Scientist: The site on this target, a thioesterase family protein from Periweissella, is mostly β-strand, with nonpolar side chains scattered among polar and charged ones. How does a two-helix minibinder cover the greasy parts without stranding the polar groups?

Target sequence: MIAIGTQNKLSLTVTLADTAVTFKSGSLPVLATPRLIALCEEAACQLIESTLENQQTTVGTLINVQHLAASPIGQTVTVTCTLIAHKDRKFQFAIEAIDAQQVVAQGYHERVLVDADKFMKKISDK

Starting binder: GQAHAADEEEFFENFLERLREIFREVIRERRRNGDDDDDEEDERAFERILERFRRRWYERRRAFQ

Here is the predicted structure of the unmutated complex.
Amino acid sequence: MIAIGTQNKLSLTVTLADTAVTFKSGSLPVLATPRLIALCEEAACQLIESTLENQQTTVGTLINVQHLAASPIGQTVTVTCTLIAHKDRKFQFAIEAIDAQQVVAQGYHERVLVDADKFMKKISDK
Amino acid sequence: GQAHAADEEEFFENFLERLREIFREVIRERRRNGDDDDDEEDERAFERILERFRRRWYERRRAFQ
């Protein structure tokens, strides 16, 4: 059983490939919000990975993150993901991202545990 | 636009309040299902999470004053 308060951290040093201009989510060479969101999801996945049995995975069902500051190419952004609630198959996380200067983002994320094969079969049989 | 220091604090406090609402809903669901044996321990753990978030946030702002 994973405890409330368990954390994982991931860092990303921004490259051109990570920027809004490259993601087509903006025109500036700064960390794209969707790229930051992907880092948040990755941190959450890693945090609960040890609780998963064979064939289990999780799917993201809600991401609500405020992107508060821009991070230029070369800046390192660190996401901290904290488990704040777990009931049945649902995991709920607090998200915080920082760089050397400031808080870059904060928010909340939900994931649901599923059986990978059953989930994919249900989608494919439609 | 640039965020004013008071605006940043408001965003942070709103973030904490949202986390409280999420946690309260989990506790309400556990009580409805009769599965509340660990509620007191989890409530204490949750309060420690919020305290840690506040401490880090305000320490970080002071470091950049």

Colleague: We can take it change by change. Every structure and binding effect here is a computed prediction, not a measurement.

Scientist: The first round is I22L. Binder Ile22, in helix 1, rests against target Ile84, Gln92 and Tyr108. How does binding shift, if at all?

Colleague: Sharply downward, by prediction, and no reliable bound structure emerges. Leucine is as large and greasy as isoleucine but branches farther from the backbone, so shape probably matters here.

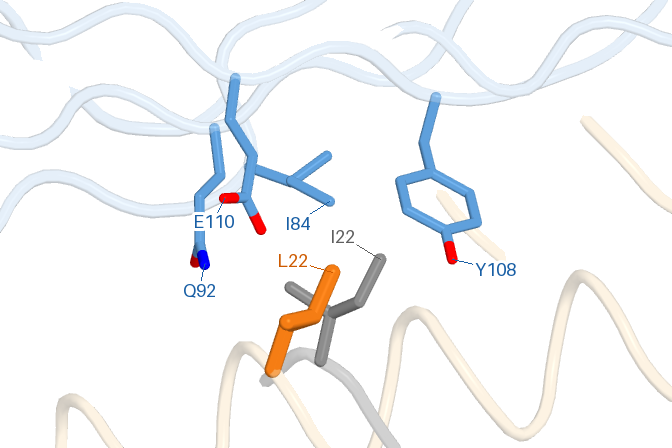
I22L beside target Ile84, Gln92, Tyr108 and Glu110, with the old side chain gray, the new one orange and target residues blue. These views use one predicted model apiece and draw its polar contacts as dashes; only those that persist from model to model count as bonds in the text.

Scientist: Next is R18I+V26I, both in helix 1. Arg18 grazes target Asn64, and Val26 sits on target Ala85. Briefly, the effect on binding?

Colleague: Badly impaired, in the prediction, with the binder's placement uncertain. An extra carbon at 26 might crowd the strand, or losing the charge at 18 might hurt; the pair doesn't separate them.

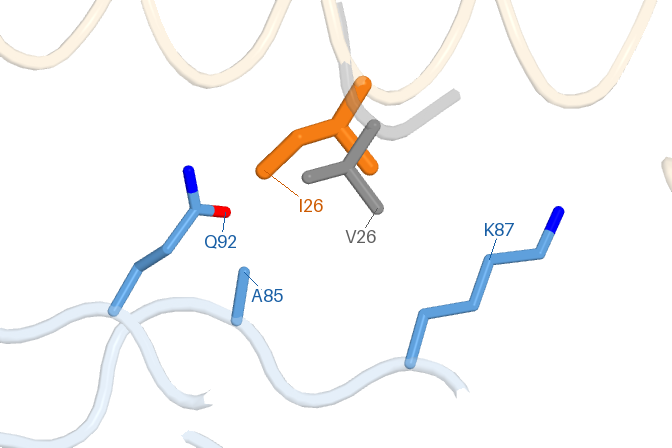
V26I with target Ala85, Lys87 and Gln92.

Scientist: Asn33, in helix 1, only brushes target Lys87. True or false: N33W makes a weaker binder in the prediction.

Colleague: True, it is predicted to be weaker, and how it docks is unclear. A bulky indole may be a poor neighbor for this charged part of the target.

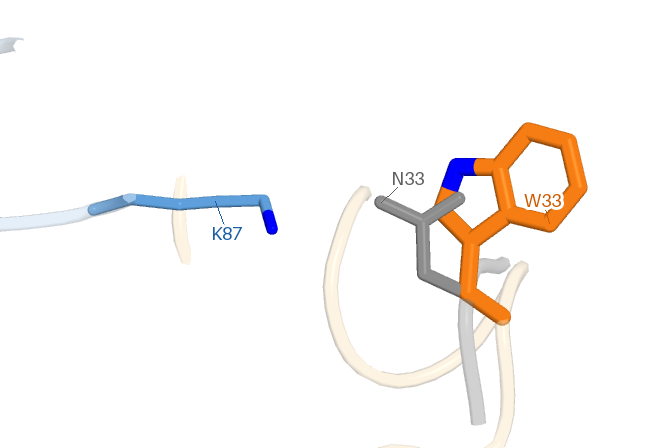
N33W, overlaid on the earlier design's pose, near target Lys87.

Scientist: Back to Ile22 and its contacts with target Ile84, Gln92 and Tyr108. Is I22M expected to make the binder stick better?

Colleague: No, modelled binding gets worse, though less drastically than with leucine. The pose is again doubtful. Flexible, unbranched methionine may adapt somewhat without reproducing isoleucine's fit.

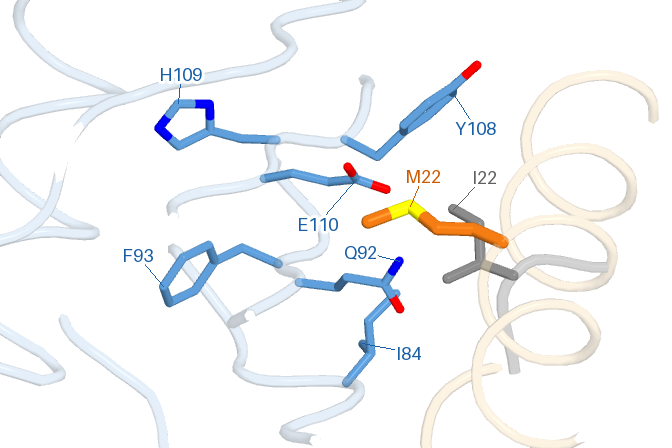
I22M among target Ile84, Gln92, Phe93, Tyr108, His109 and Glu110.

Scientist: Is I22S, against those same three target residues, predicted to bind more weakly or more strongly than the incumbent, our best design so far?

Colleague: Much more weakly, the prediction says, with no dependable pose. Small, polar serine would leave that surface uncovered. Together, the three substitutions suggest a need for nonpolar bulk in isoleucine's particular shape. The starting design stands.

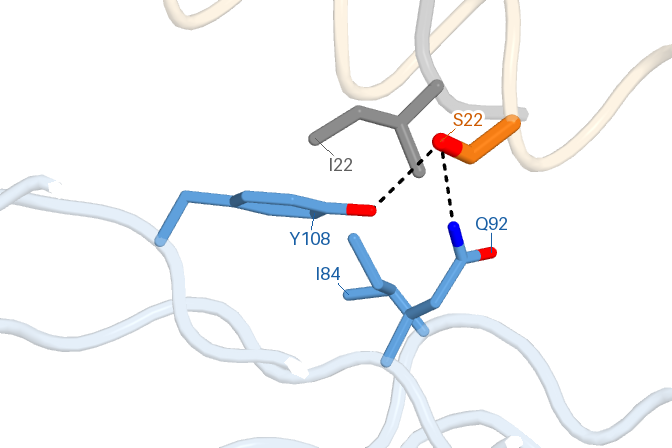
I22S with target Ile84, Gln92 and Tyr108.

Scientist: In helix 2, Arg52 just reaches target Gln7 and Thr82. How does R52E compare with the incumbent?

Colleague: It is predicted to roughly match it, so it isn't kept. Glu52 makes no lasting target contact, while binder Ala45 picks up target Ile4. This position seems too peripheral for a charge reversal to matter.

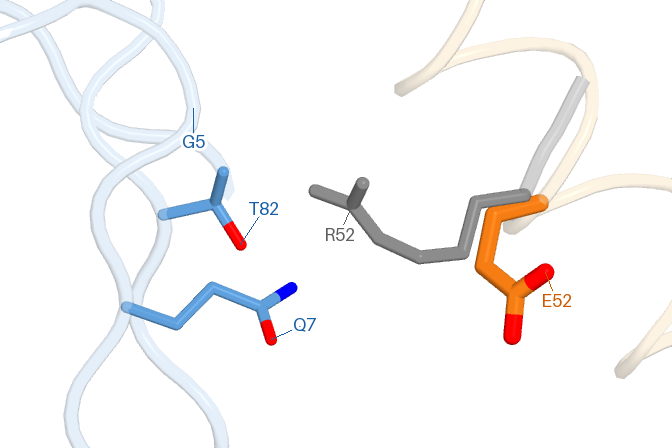
R52E near target Gly5, Gln7 and Thr82.

Scientist: Phe15, in helix 1, lies over target Gln106 and Gly107, and Asp42, in helix 2, touches target Ile4. Which way does F15S+D42Y move binding?

Colleague: Downward, the prediction says, and the docking becomes uncertain. Glycine has no side chain, so it leaves a flat spot that a ring can cover and serine hardly can. Tyr42 could be responsible too.

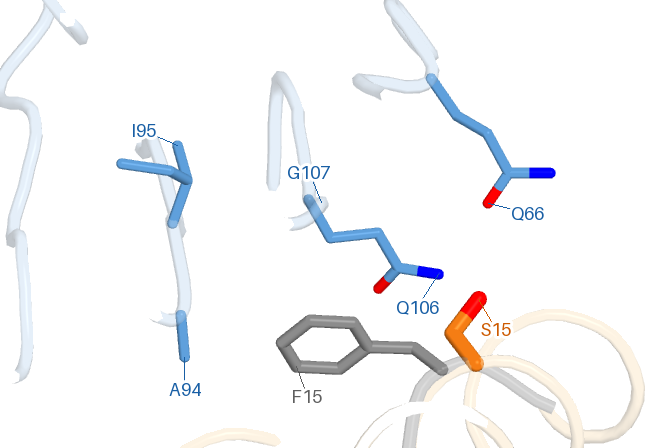
F15S, overlaid on the earlier design's pose, with target Gln66, Ala94, Ile95, Gln106 and Gly107.

Scientist: Ile49, in helix 2, nestles against target Gly5, Thr82 and Ile84. In short, what does I49Q do?

Colleague: It severely impairs predicted binding, leaving no trustworthy pose. The likely cost is putting an amide, which needs hydrogen-bond partners, where a hydrocarbon covered a largely nonpolar patch.

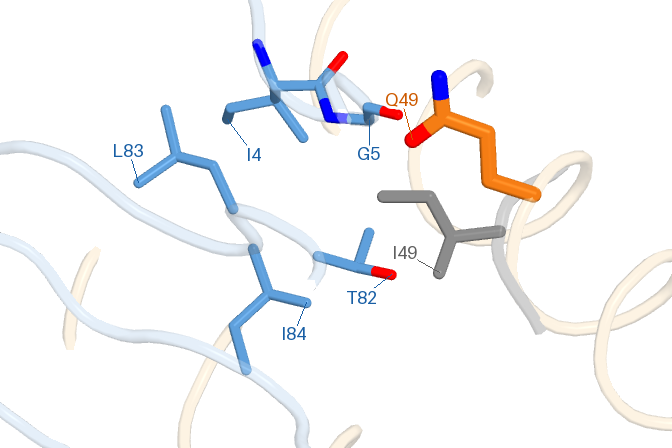
I49Q, overlaid on the earlier design's pose, with target Ile4, Gly5, Thr82, Leu83 and Ile84.

Scientist: Now F15V alone, replacing the ring over target Gln106 and Gly107. True or false: modelled binding weakens.

Colleague: True, and greatly, by prediction. The binder finds no convincing placement. Valine is nonpolar, but it is probably too short to reach the strand, and it favors helices less.

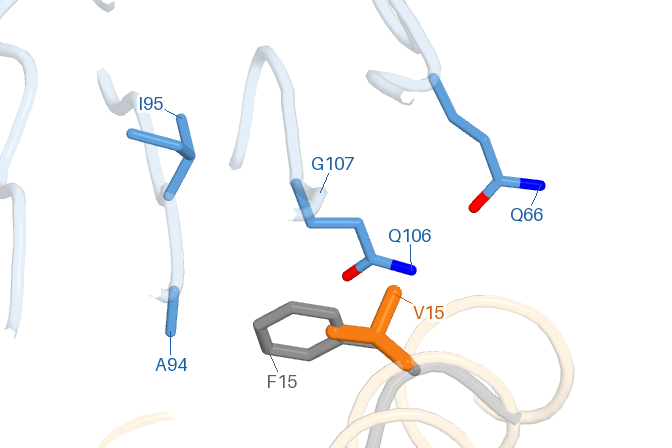
F15V, overlaid on the earlier design's pose, with target Gln66, Ala94, Ile95, Gln106 and Gly107.

Scientist: Phe11, one helical turn earlier, makes only glancing contact with target Gln66 and Gln106. Does F11R help the binder hold on?

Colleague: Yes, it improves predicted binding and becomes the incumbent. Arg11 packs against target Gln66 and Leu68, and binder Ala45 meets target Ile4. Arginine's long stem plausibly supplies packing while its charged tip stays in water.

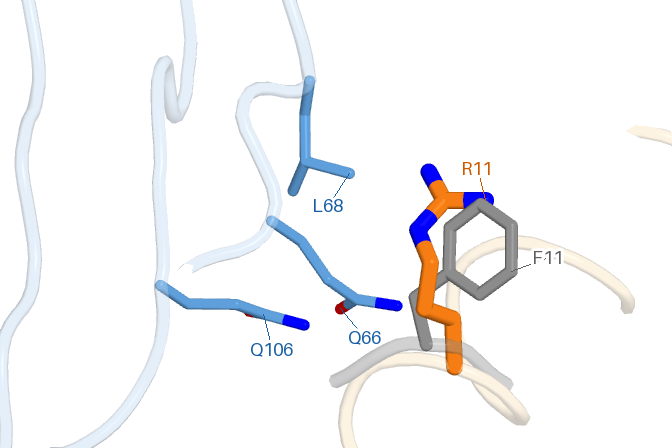
F11R with target Gln66, Leu68 and Gln106.

Scientist: On that background comes Q2F+F53M. Gln2, at the start of helix 1, has no regular target contact, and Phe53, in helix 2, sits on target Ala94. Is predicted binding weaker or stronger?

Colleague: Stronger, as modelled, and both changes carry forward. Met53 packs against target Glu96, binder Arg60 loses its contact with target Gln102, and Phe2 stays off the interface. Methionine may lie well along glutamate's carbon stem, but neither change appears alone, so the credit stays with the pair.

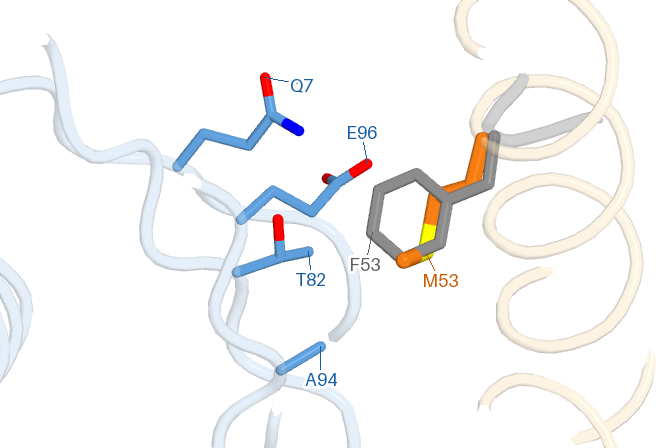
F53M with target Gln7, Thr82, Ala94 and Glu96.

Scientist: R11F puts phenylalanine back where Arg11 now meets target Gln66 and Leu68. How does that measure up against the incumbent?

Colleague: It is expected to fall far short. Phe11 makes a backbone hydrogen bond to target Gln106 but loses both packing contacts. That supports the idea that arginine's reach suits this spot.

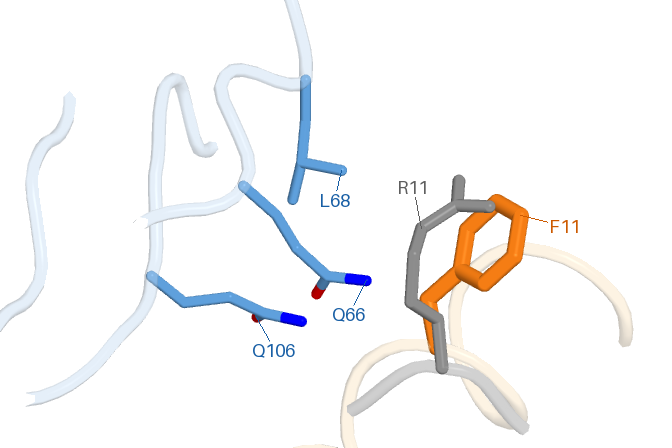
R11F with target Gln66, Leu68 and Gln106.

Scientist: Met53 lies against target Glu96. Does M53R shift binding?

Colleague: Yes, steeply downward in the prediction, with no settled pose. A nearby glutamate doesn't guarantee a salt bridge. Phenylalanine and methionine both fit here, so the position may be too enclosed for a charge.

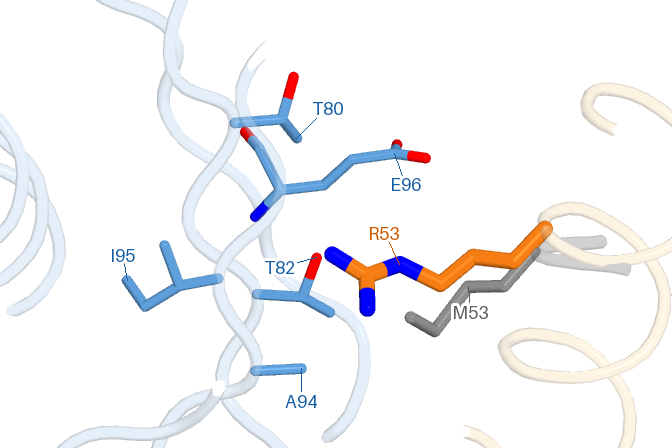
M53R with target Thr80, Thr82, Ala94, Ile95 and Glu96.

Scientist: In the incumbent, Arg18 packs against target Tyr108 and hydrogen-bonds to it. Briefly, R18F and binding?

Colleague: No real effect is predicted, so arginine stays. Phe18 still packs on Tyr108, and binder Leu19 moves from target Ile84 to Tyr108. Binder Ile22 loses target Gln92, and binder Glu29 loses target Lys87. Ring packing may make up for the missing hydrogen bond.

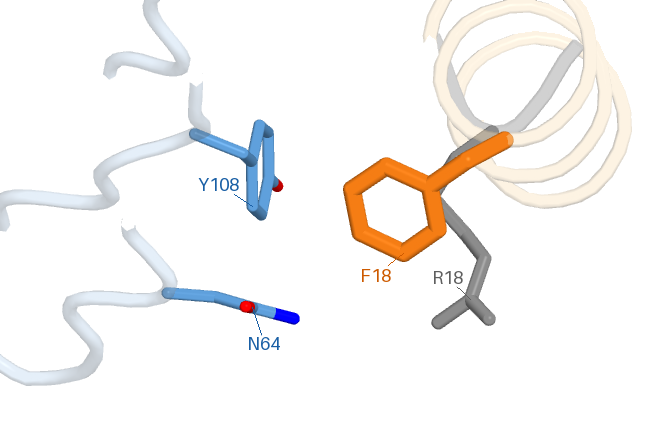
R18F with target Asn64 and Tyr108.

Scientist: R11Y+F15Q alters the helix 1 residues that touch target Gln66 and Leu68, and Gln106 and Gly107, respectively. True or false: this is predicted to be a weaker binder.

Colleague: True, far weaker by prediction, and its position on the target is unresolved. A ring at 11 and a polar side chain at 15 both echo earlier losses, but their shares can't be separated.

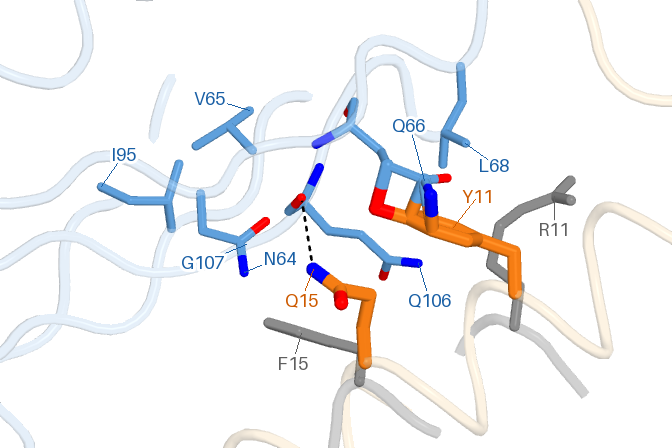
R11Y+F15Q with target Asn64, Val65, Gln66, Leu68, Ile95, Gln106 and Gly107.

Scientist: Asn33 still just skims target Lys87. Is N33D expected to make the binder stick better?

Colleague: Yes, predicted binding improves, giving a new incumbent. Asp33 packs against Lys87 and forms a salt bridge with it, and binder Asp35, in the loop, gains one too. Aspartate adds charge without tryptophan's bulk, and the attraction apparently outweighs repulsion from nearby target Asp88.

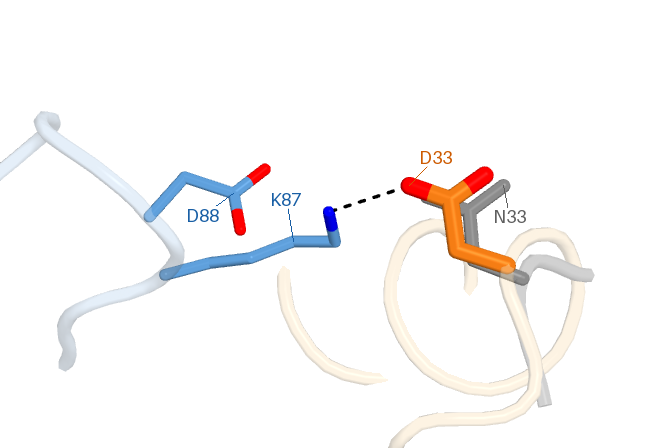
N33D with target Lys87 and Asp88.

Scientist: Take G1S+F15L. Gly1, at the binder's tip, has no persistent target contact, while Phe15 covers target Gln106 and Gly107. Weaker or stronger than the incumbent?

Colleague: Probably neither; predicted binding is roughly equal, and the pair isn't adopted. Ser1 stays clear of the target, while Leu15 keeps both contacts and adds target Tyr108. Binder Leu19 also reaches Tyr108, Met53 meets target Ala94, and Trp57 hydrogen-bonds to target Gln106, but Arg11 loses target Leu68. Position 15 seems to need nonpolar reach more than an aromatic ring.

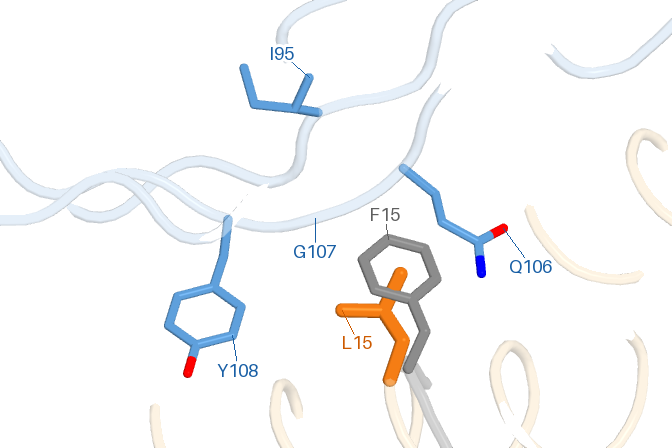
F15L with target Ile95, Gln106, Gly107 and Tyr108.

Scientist: Which design comes out best overall?

Colleague: The one carrying Q2F+F11R+N33D+F53M. It is predicted to bind far better than the start, with a confidently modelled interface.

Final binder: GFAHAADEEERFENFLERLREIFREVIRERRRDGDDDDDEEDERAFERILERMRRRWYERRRAFQ

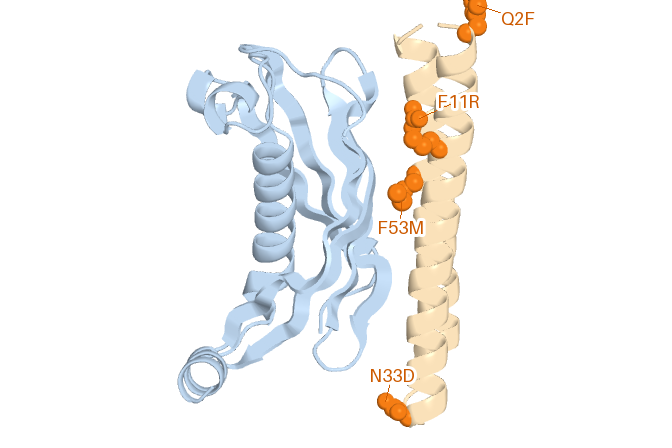
The final complex, with the target pale blue, the binder pale orange and the side chains that differ from the start as orange spheres.

Scientist: So what does this target want from a binder?

Colleague: The predictions favor a well-fitted nonpolar center: isoleucine at binder position 22 against target Gln92 and Tyr108, isoleucine at 49 by target Thr82 and Ile84, and phenylalanine, or probably leucine, at 15 over target Gly107. Binder Leu19 and Phe46 also cover Ile84, though no round tests them. Position 53 suits an uncharged, nonpolar residue such as methionine.

Around that center, they favor arginine at 11, reaching target Gln66 and Leu68, and aspartate at 33, pairing with target Lys87. Position 18 accepts arginine or phenylalanine against Tyr108, and 52 tolerates either charge. They disfavor reshaping Ile22, short or polar side chains at 15, a polar one at 49, arginine at 53, and aromatic rings at 11 or 33.